# Fitting a nanobody to a lysine-rich helix and an exposed strand

A binder at this site faces mixed chemistry. A helix studded with positively charged lysines lies beside a strand that offers hydrophobic side chains, backbone hydrogen-bonding groups and nearby acidic residues. The surface belongs to a transcription elongation factor GreA/GreB C-terminal domain-containing protein from unclassified bacteria, and the binder is a 114-residue nanobody.

Target sequence: MERKFKMVDKSKVKSAFIKVLEKKREKLRKSVEKTREEAIGAPSSRQTWSDTSRYQSSRLADNIGSLLEETERILNNLRTLRLDRVGEVALGSLVKIEDRLNRDVKYYLVVSIGGGESILVNGQEITMMSVVAPLARALMGEKEGEVINLGDNSFQILEIF

Starting nanobody: QVQLVESGGGLVQAGGSLRLSCAASGSISSFQTVGWYRQAPGKQRELVAAIEWDGDINYADSVKGRFTLSRDNAKNTVYLQMNSLKPEDTAVYYCNVYEFKQYWGQGTQVTVSS

Predicted complex (target, then binder):
Amino acid sequence: MERKFKMVDKSKVKSAFIKVLEKKREKLRKSVEKTREEAIGAPSSRQTWSDTSRYQSSRLADNIGSLLEETERILNNLRTLRLDRVGEVALGSLVKIEDRLNRDVKYYLVVSIGGGESILVNGQEITMMSVVAPLARALMGEKEGEVINLGDNSFQILEIF
Amino acid sequence: QVQLVESGGGLVQAGGSLRLSCAASGSISSFQTVGWYRQAPGKQRELVAAIEWDGDINYADSVKGRFTLSRDNAKNTVYLQMNSLKPEDTAVYYCNVYEFKQYWGQGTQVTVSS
């Protein structure tokens, strides 16, 4: 028997994403600290190879730092995301979508940024989909039952929660 | 990769009990969810019980009060205590972990005779 989602369930979904992203943020924070310590730790009097190694570690720390900043932006936007039900696909909608080519059914939480993260809540996998994603652009403003074409594929909106 | 090894299935009379075990590779406490699903012949796989992302345990309505999910973090093992078993509990039971995606064990058969 498939579990039905309600307004309370959307709040639980939002909270689950926040917790997963907070864990990701903490992992990234620790990785930045470790990588920056490695970039600083070698004495500057070492050979060119030592300088190259420090440069490569500094570049890695900057890249991980950028991922950390992105994760923080996603968290901030998610914390302020309004979940009001509006009868059409919008920011904050939880949508049940059927891929009509292969009959896969997927659940998406429509967000401003942060596409691609997934969680499992009550046995149901749910994925964040940013408003800039092609599927999200095709879905915005559409209602339950609508069939949306995207390239050679079509998708049906089964439910909007 | 997560590897899952199930044990404890078997044949039992209605009203009886079984305890399923699932040993996981890696730290069981770090997974987003961990639990059990089951699949009866001709039916879709369904959630039985899971420790959810927030640490709460979610039970299917059909097993509430009869099944208890627990874990032993030191052994990286999760248990499903199944009491007051009914013929409709007959199924293959699968250990499941979610971390980036779902991971499944091979399954263990539980058969409840009337």

All structures and outcomes here are inferred from computer predictions rather than measured. Numbering is sequential along each chain, with no antibody scheme applied.

Every mutation is in the nanobody, whose binding loops are CDR1, CDR2 and CDR3. Each round is compared with the template, the best design up to that point.

## Round 1: p.Thr33Asn

Thr33 in CDR1 rests against target Leu120. Asparagine is predicted to be tolerated, with no clear gain, so the template stays. Asn33 keeps that contact and adds a hydrogen bond to the Leu120 backbone, but binder Asn58 loses its bond to target Asn122. The two changes may cancel.

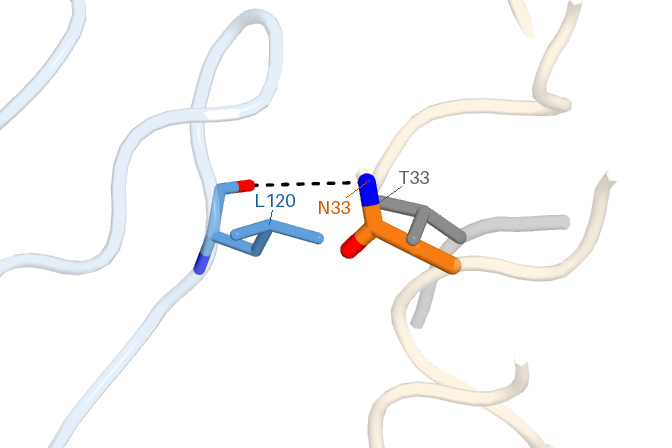
The p.Thr33Asn site beside target Leu120, with the old side chain gray, the new one orange and the target blue. Dashes in these pictures mark polar contacts in a single prediction; the text goes by what most predictions agree on, which may be fewer bonds.

## Round 2: p.Glu52Gln + p.Tyr98Asp

Glu52 in CDR2 hydrogen-bonds to the backbone of target Asn122. Tyr98 in CDR3 lies across target Ser118, Ile119 and Leu120 and hydrogen-bonds to Glu125. Predicted affinity decreases, and no reliable pose emerges. Aspartate may be repelled by Glu125, although the two mutations cannot be separated.

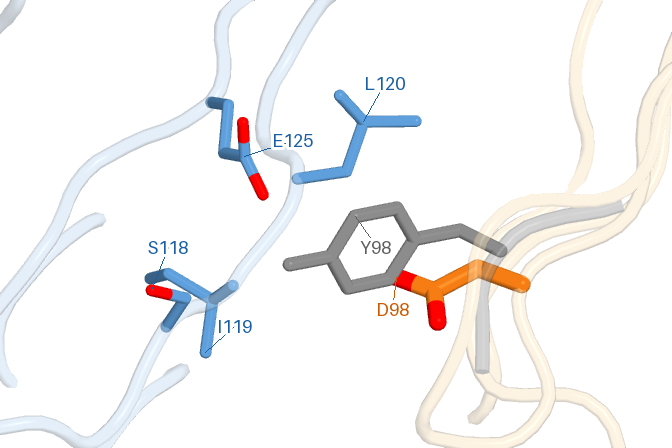
The p.Tyr98Asp mutation, laid onto the earlier pose, with target Ser118, Ile119, Leu120 and Glu125.

## Round 3: p.Gln32Asn + p.Glu52Asn + p.Asn58Asp

Gln32 in CDR1 touches target Val20 and Ile119 and hydrogen-bonds to the Leu120 backbone, while CDR2's Glu52 and Asn58 both bond to target Asn122. This variant is expected to be a weaker binder. Its placement is uncertain, but the shorter side chains at 32 and 52 may fall short of their partners.

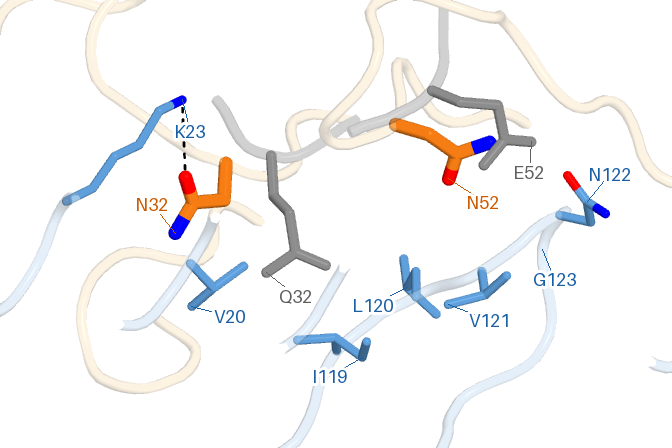
The p.Gln32Asn + p.Glu52Asn pair near target Val20, Ile119, Leu120 and Asn122.

## Round 4: p.Asp54Phe + p.Asn96Ser + p.Tyr98Leu

Asp54 in CDR2 grazes target Lys19, Asn96 in CDR3 brushes target Leu120, and Tyr98 covers the target strand. The predicted effect is negative. With no dependable model of the complex, the loss cannot be traced to any one mutation.

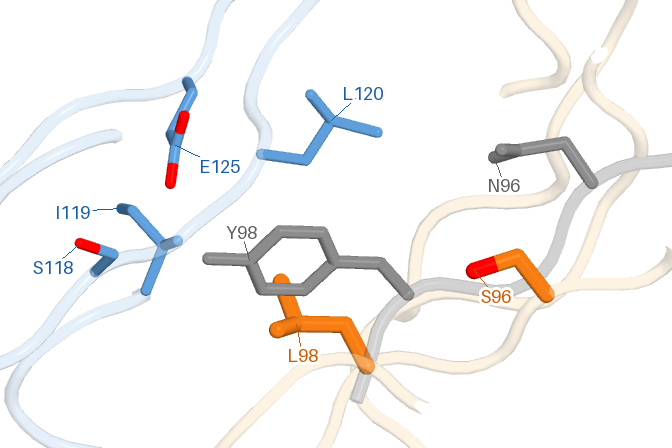
The p.Asn96Ser + p.Tyr98Leu pair with target Ser118, Ile119, Leu120 and Glu125.

## Round 5: p.Asp54Glu

Asp54, in glancing contact with target Lys19, grows by one methylene and keeps its charge. This is predicted to diminish binding. The pose becomes uncertain, a result that the faint original contact does not explain.

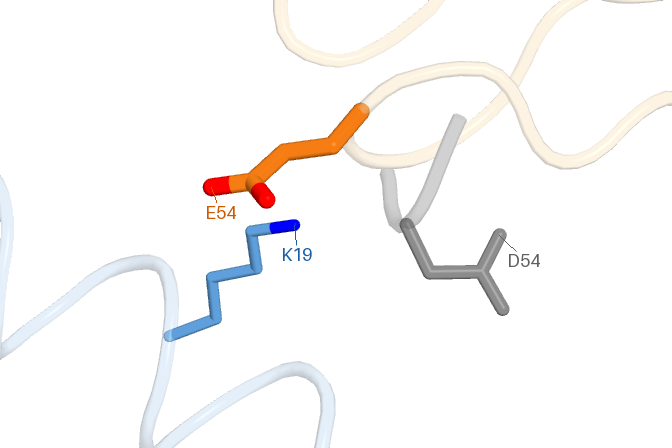
The p.Asp54Glu mutation, overlaid on the earlier pose, near target Lys19.

## Round 6: p.Thr33Gln + p.Tyr98Val

Thr33 and Tyr98 both lean on target Leu120, with the tyrosine also reaching Ser118, Ile119 and Glu125. The pair is predicted to be damaging, so the starting design remains the template. No trustworthy pose results; valine may cover too little of the strand, or glutamine may crowd it.

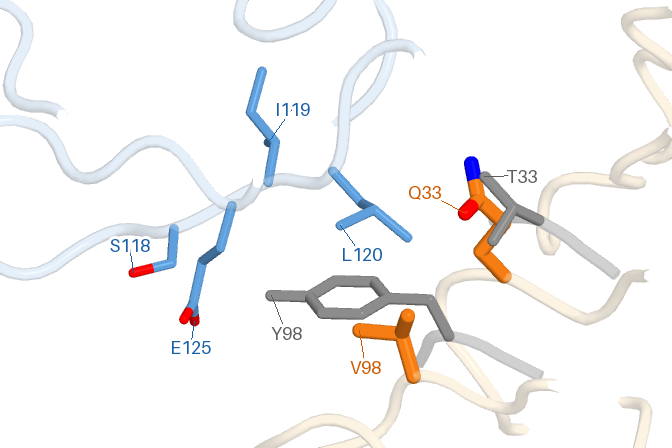
The p.Thr33Gln + p.Tyr98Val pair beside target Ser118, Ile119, Leu120 and Glu125.

## Round 7: p.Trp53Ile

Trp53 in CDR2 lies along the target helix at Lys12, Ser15, Ala16 and Lys19. Predicted affinity increases, and this variant becomes the template.

Ile53 keeps Ala16 and Lys19 and picks up target Val20 and Ile119, suggesting a good fit in the hydrophobic seam between helix and strand. Elsewhere, binder Gln102 meets target Leu120, and binder Gln32 loses its hydrogen bond to that residue's backbone.

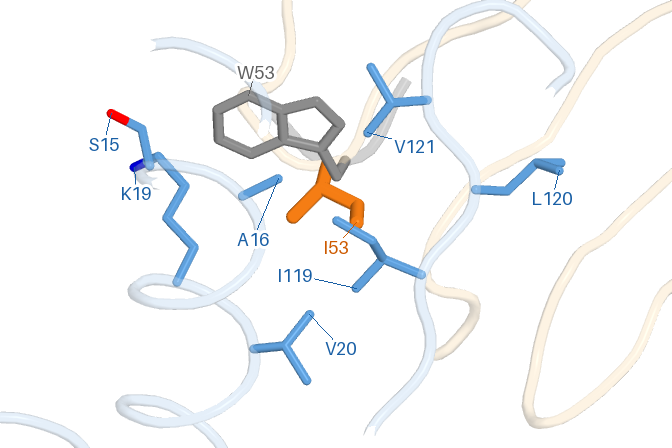
The p.Trp53Ile site among target Ala16, Lys19, Val20 and Ile119.

## Round 8: p.Phe100Gly

Phe100 in CDR3 only skims target Glu125. Removing its side chain is predicted to boost binding, and Gly100 is carried forward. Contact with Glu125 remains marginal, so the contacts offer no explanation. Glycine might let the loop settle more comfortably.

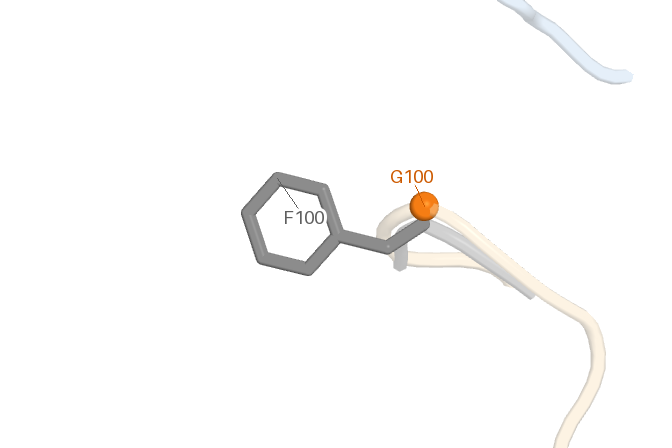
The p.Phe100Gly site, with no target residue near enough to draw.

## Round 9: p.Ile53Val + p.Tyr98Phe

Ile53 spans the target's helix and strand, and Tyr98 hydrogen-bonds to target Glu125. Predicted affinity is essentially unchanged, and the template stays. Val53 gives up target Ile119, while Phe98 retains the tyrosine's packing without the hydrogen bond. The hydroxyl therefore looks dispensable, at least in this pairing.

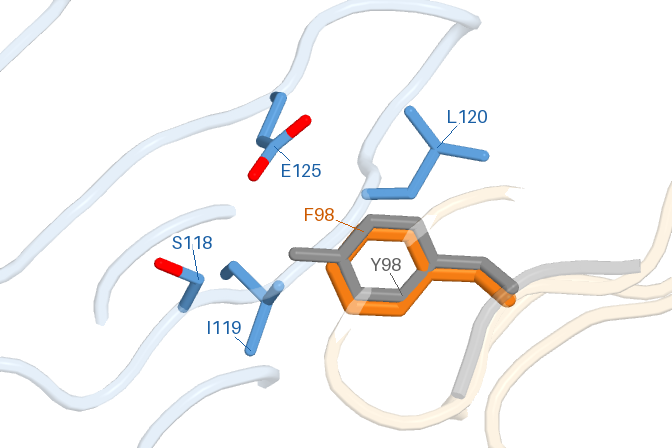
The p.Tyr98Phe site against target Ser118, Ile119, Leu120 and Glu125.

## Round 10: p.Ser30Glu + p.Ile53Phe + p.Tyr98Met

Ser30 in CDR1 has no consistent partner, Ile53 occupies the seam, and Tyr98 covers the target strand and Glu125. The combination is predicted to be advantageous, and all three mutations enter the template.

Glu30 makes a backbone hydrogen bond with target Lys23. Phe53 contacts target Lys12, Ser15, Ala16, Lys19 and Val121, while Met98 holds target Ser118, Ile119 and Leu120 but releases Glu125. Binder Gln32 regains its bond to Leu120, and binder Tyr37 meets target Gly123. Broader helix coverage may help, though no mutation can take sole credit.

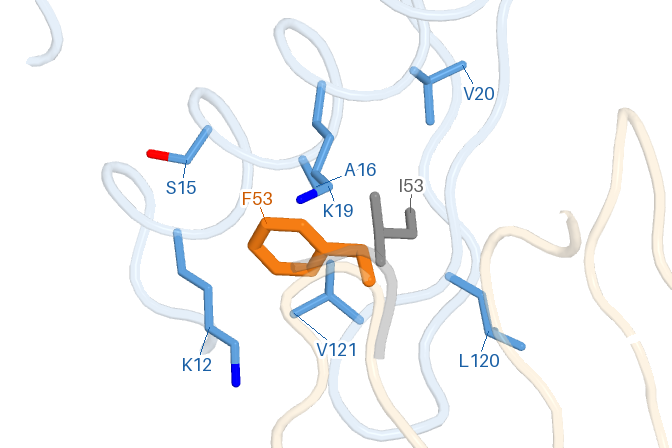
The p.Ile53Phe site with target Lys12, Ser15, Ala16, Lys19 and Val121.

## Round 11: p.Gln32Ser

Gln32 sits against target Val20 and Ile119 and bonds to the Leu120 backbone. With serine, predicted affinity decreases sharply. Ser32 has no lasting contact, and the nanobody shifts: its Leu47 and Glu52 meet target Leu120, while its Phe53 loses target Ser15 and Val121. Position 32 probably needs enough bulk to reach Val20.

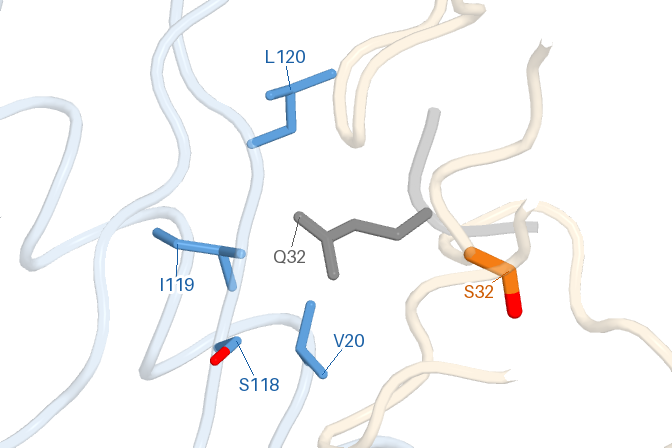
The p.Gln32Ser site near target Val20, Ser118, Ile119 and Leu120.

## Round 12: p.Gln32Leu + p.Glu99Asp

Gln32 links target Val20 to the strand, and Glu99 in CDR3 forms a salt bridge with target Lys23. The double mutant is expected to be a stronger binder and takes over as the template.

Leu32 nestles against target Lys19, Val20 and Lys23, and Asp99 pairs with target Lys27. Binder Leu47 and Glu52 gain contact with target Leu120, while a few contacts disappear, including binder Asn58's bond to target Asn122. Lysines have hydrocarbon stems and charged tips, and this pair plausibly exploits both.

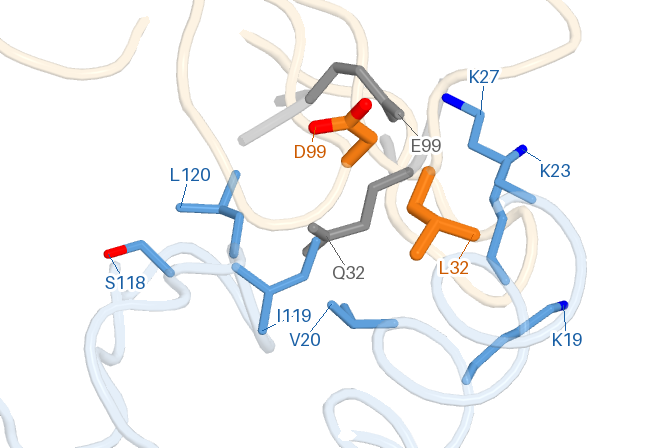
The p.Gln32Leu + p.Glu99Asp pair with target Lys19, Val20, Lys23 and Lys27.

## Round 13: p.Leu32Gln + p.Asp54Leu + p.Asp56Trp

Leu32 presses on the target helix. In CDR2, Asp54 now forms a salt bridge with target Lys12, which Asp56 only brushes. The predicted effect is strongly negative, and the nanobody cannot be placed reliably. Stripping two negative charges from beside a lysine may contribute, as may losing the leucine's packing.

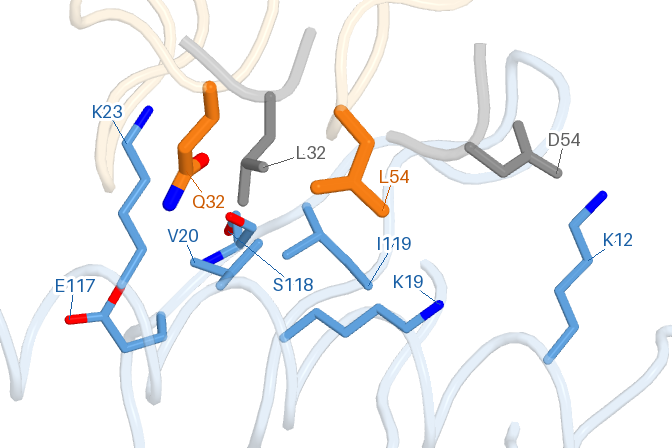
The p.Leu32Gln + p.Asp54Leu pair with target Lys12, Lys19, Val20 and Lys23.

## Round 14: p.Asp99Phe

Asp99 is paired with target Lys27. Phenylalanine here is predicted to diminish binding. The ring finds target Val20, Lys23 and Lys24, and binder Phe53 regains target Val121, but the extra packing apparently fails to repay the lost salt bridge.

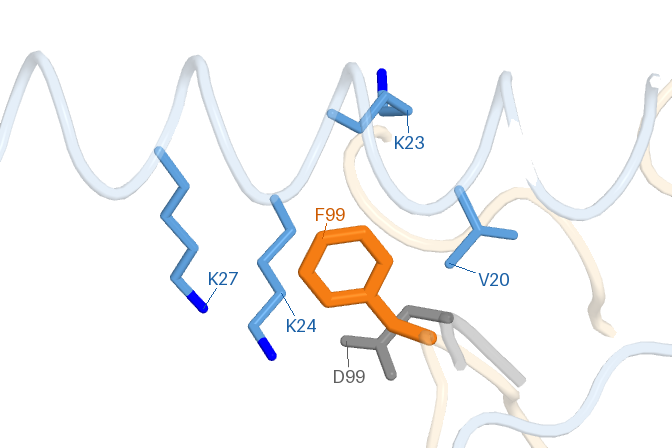
The p.Asp99Phe site beside target Val20, Lys23, Lys24 and Lys27.

## Round 15: p.Phe53Tyr + p.Asn58Arg + p.Met98Leu

Phe53 lines the target helix, Asn58 touches target Gly123, and Met98 touches target Ile119. The result is expected to be a much weaker binder.

Arg58 hydrogen-bonds to target Asn122, and Leu98 reaches target Ile119, Leu120 and Glu125. However, Tyr53 loses target Lys12 and Ser15, binder Asp54 loses its salt bridge, and binder Leu47 leaves Leu120. Loosening the Lys12 end of the helix may outweigh the new contacts.

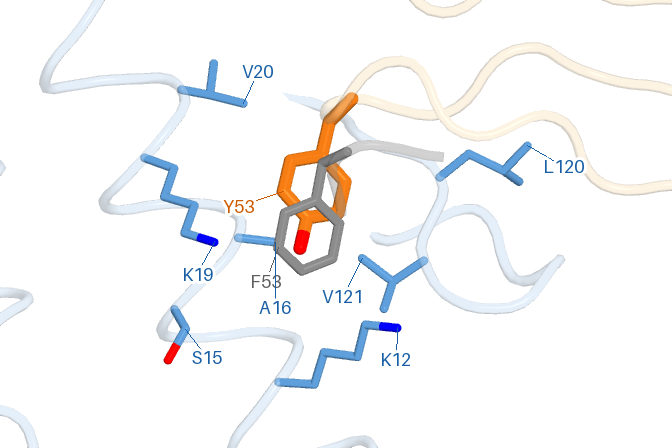
The p.Phe53Tyr site among target Lys12, Ser15, Ala16, Lys19 and Val121.

## Round 16: p.Gln102Arg

Gln102 in CDR3 hydrogen-bonds to target Glu125. The predicted effect of arginine is neutral, so glutamine stays. Arg102 forms a salt bridge with Glu125 and binder Met98 adds target Ser118, but binder Glu30 loses the salt bridge it makes with target Lys27 in the template. One ion pair may simply replace another.

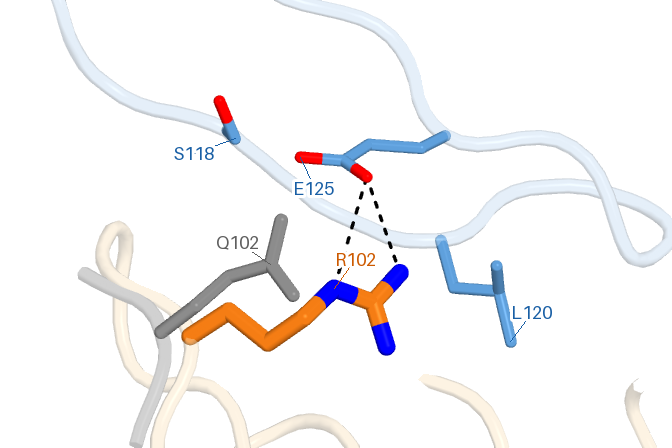
The p.Gln102Arg site with target Ser118, Leu120 and Glu125.

## Round 17: p.Asp54Glu

This mutation returns in a template where Asp54 pairs with target Lys12. Predicted affinity decreases. Glu54 hardly contacts the lysine, and binder Glu52 loses its packing against target Asn122. Since the charge is unchanged, as in round 5, the shorter side chain probably suits this loop's geometry better.

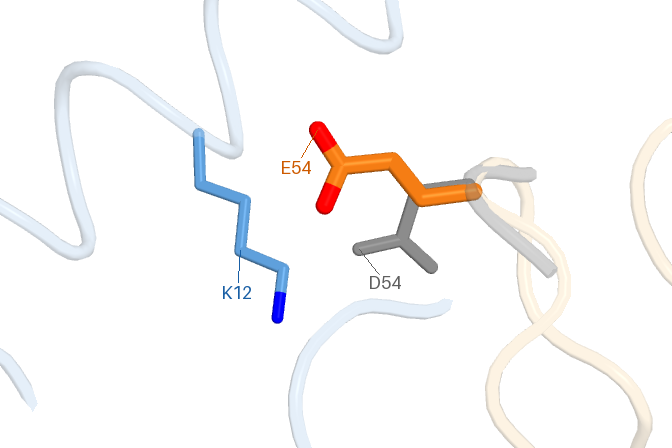
The p.Asp54Glu site near target Lys12.

## Round 18: p.Ala50Tyr + p.Phe53Tyr + p.Asp99Gln

Ala50 in CDR2 grazes target Leu120, Phe53 follows the target helix, and Asp99 pairs with target Lys27. Together the mutations are predicted to be severely damaging, leaving no credible pose. Crowding at 50, an added hydroxyl at 53 and lost charge at 99 are all possible causes.

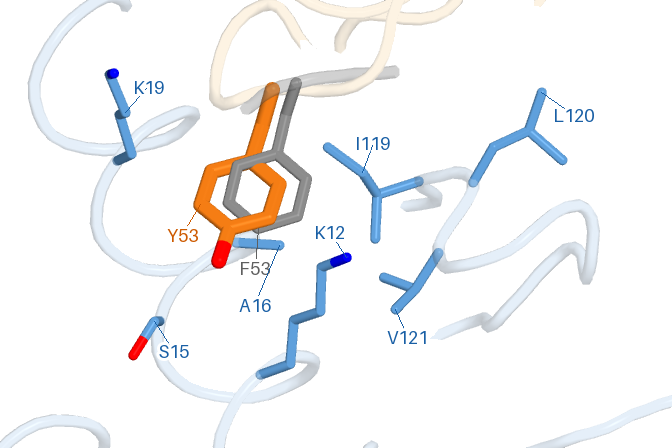
The p.Phe53Tyr site with target Lys12, Ser15, Ala16, Lys19 and Ile119.

## The resulting design

The best design is the round 12 template, carrying p.Ser30Glu + p.Gln32Leu + p.Trp53Phe + p.Tyr98Met + p.Glu99Asp + p.Phe100Gly. It is expected to be a much stronger binder than the starting nanobody, and its interface is modelled with confidence.

Final sequence: QVQLVESGGGLVQAGGSLRLSCAASGSISEFLTVGWYRQAPGKQRELVAAIEFDGDINYADSVKGRFTLSRDNAKNTVYLQMNSLKPEDTAVYYCNVMDGKQYWGQGTQVTVSS

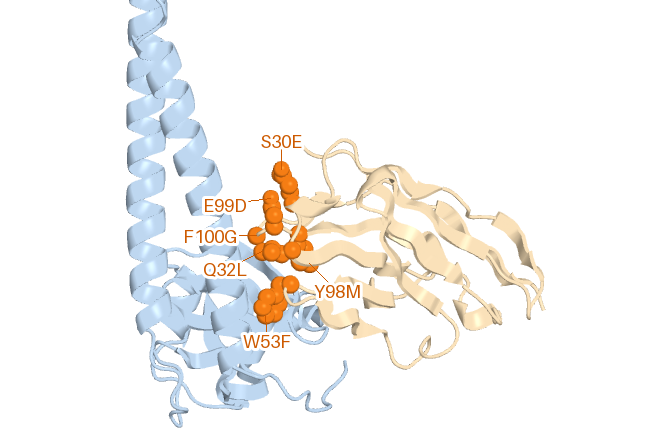
The whole final complex, with the target pale blue, the nanobody pale orange and side chains that differ from the start as orange spheres.

## What this target wants

Along the helix, the predictions favor hydrophobic side chains flanked by acids. Binder Leu32 covers target Val20 and neighboring lysines, while binder Phe53 covers target Lys12, Ser15 and Ala16. At either end, binder Asp54 pairs with target Lys12, and binder Glu30 and Asp99 pair with target Lys27.

Along the strand and adjoining loop, they favor packing supported by hydrogen bonds. Binder Thr33 and framework Leu47 rest on target Leu120, and binder Met98 on target Ile119. Binder Glu52 bonds to the backbone of target Asn122 and Gly123, Gly100 pairs backbone to backbone with target Ser118, and Gln102 bonds to target Glu125.

Single mutations argue against serine at binder position 32, tryptophan at 53, glutamate at 54, and phenylalanine at 99 or 100. Tyrosine at 53 and aspartate, valine or leucine at 98 are also suspect, though they appear only in combinations. Overall, the predictions favor keeping the helix covered and its lysines paired over adding contacts at their expense.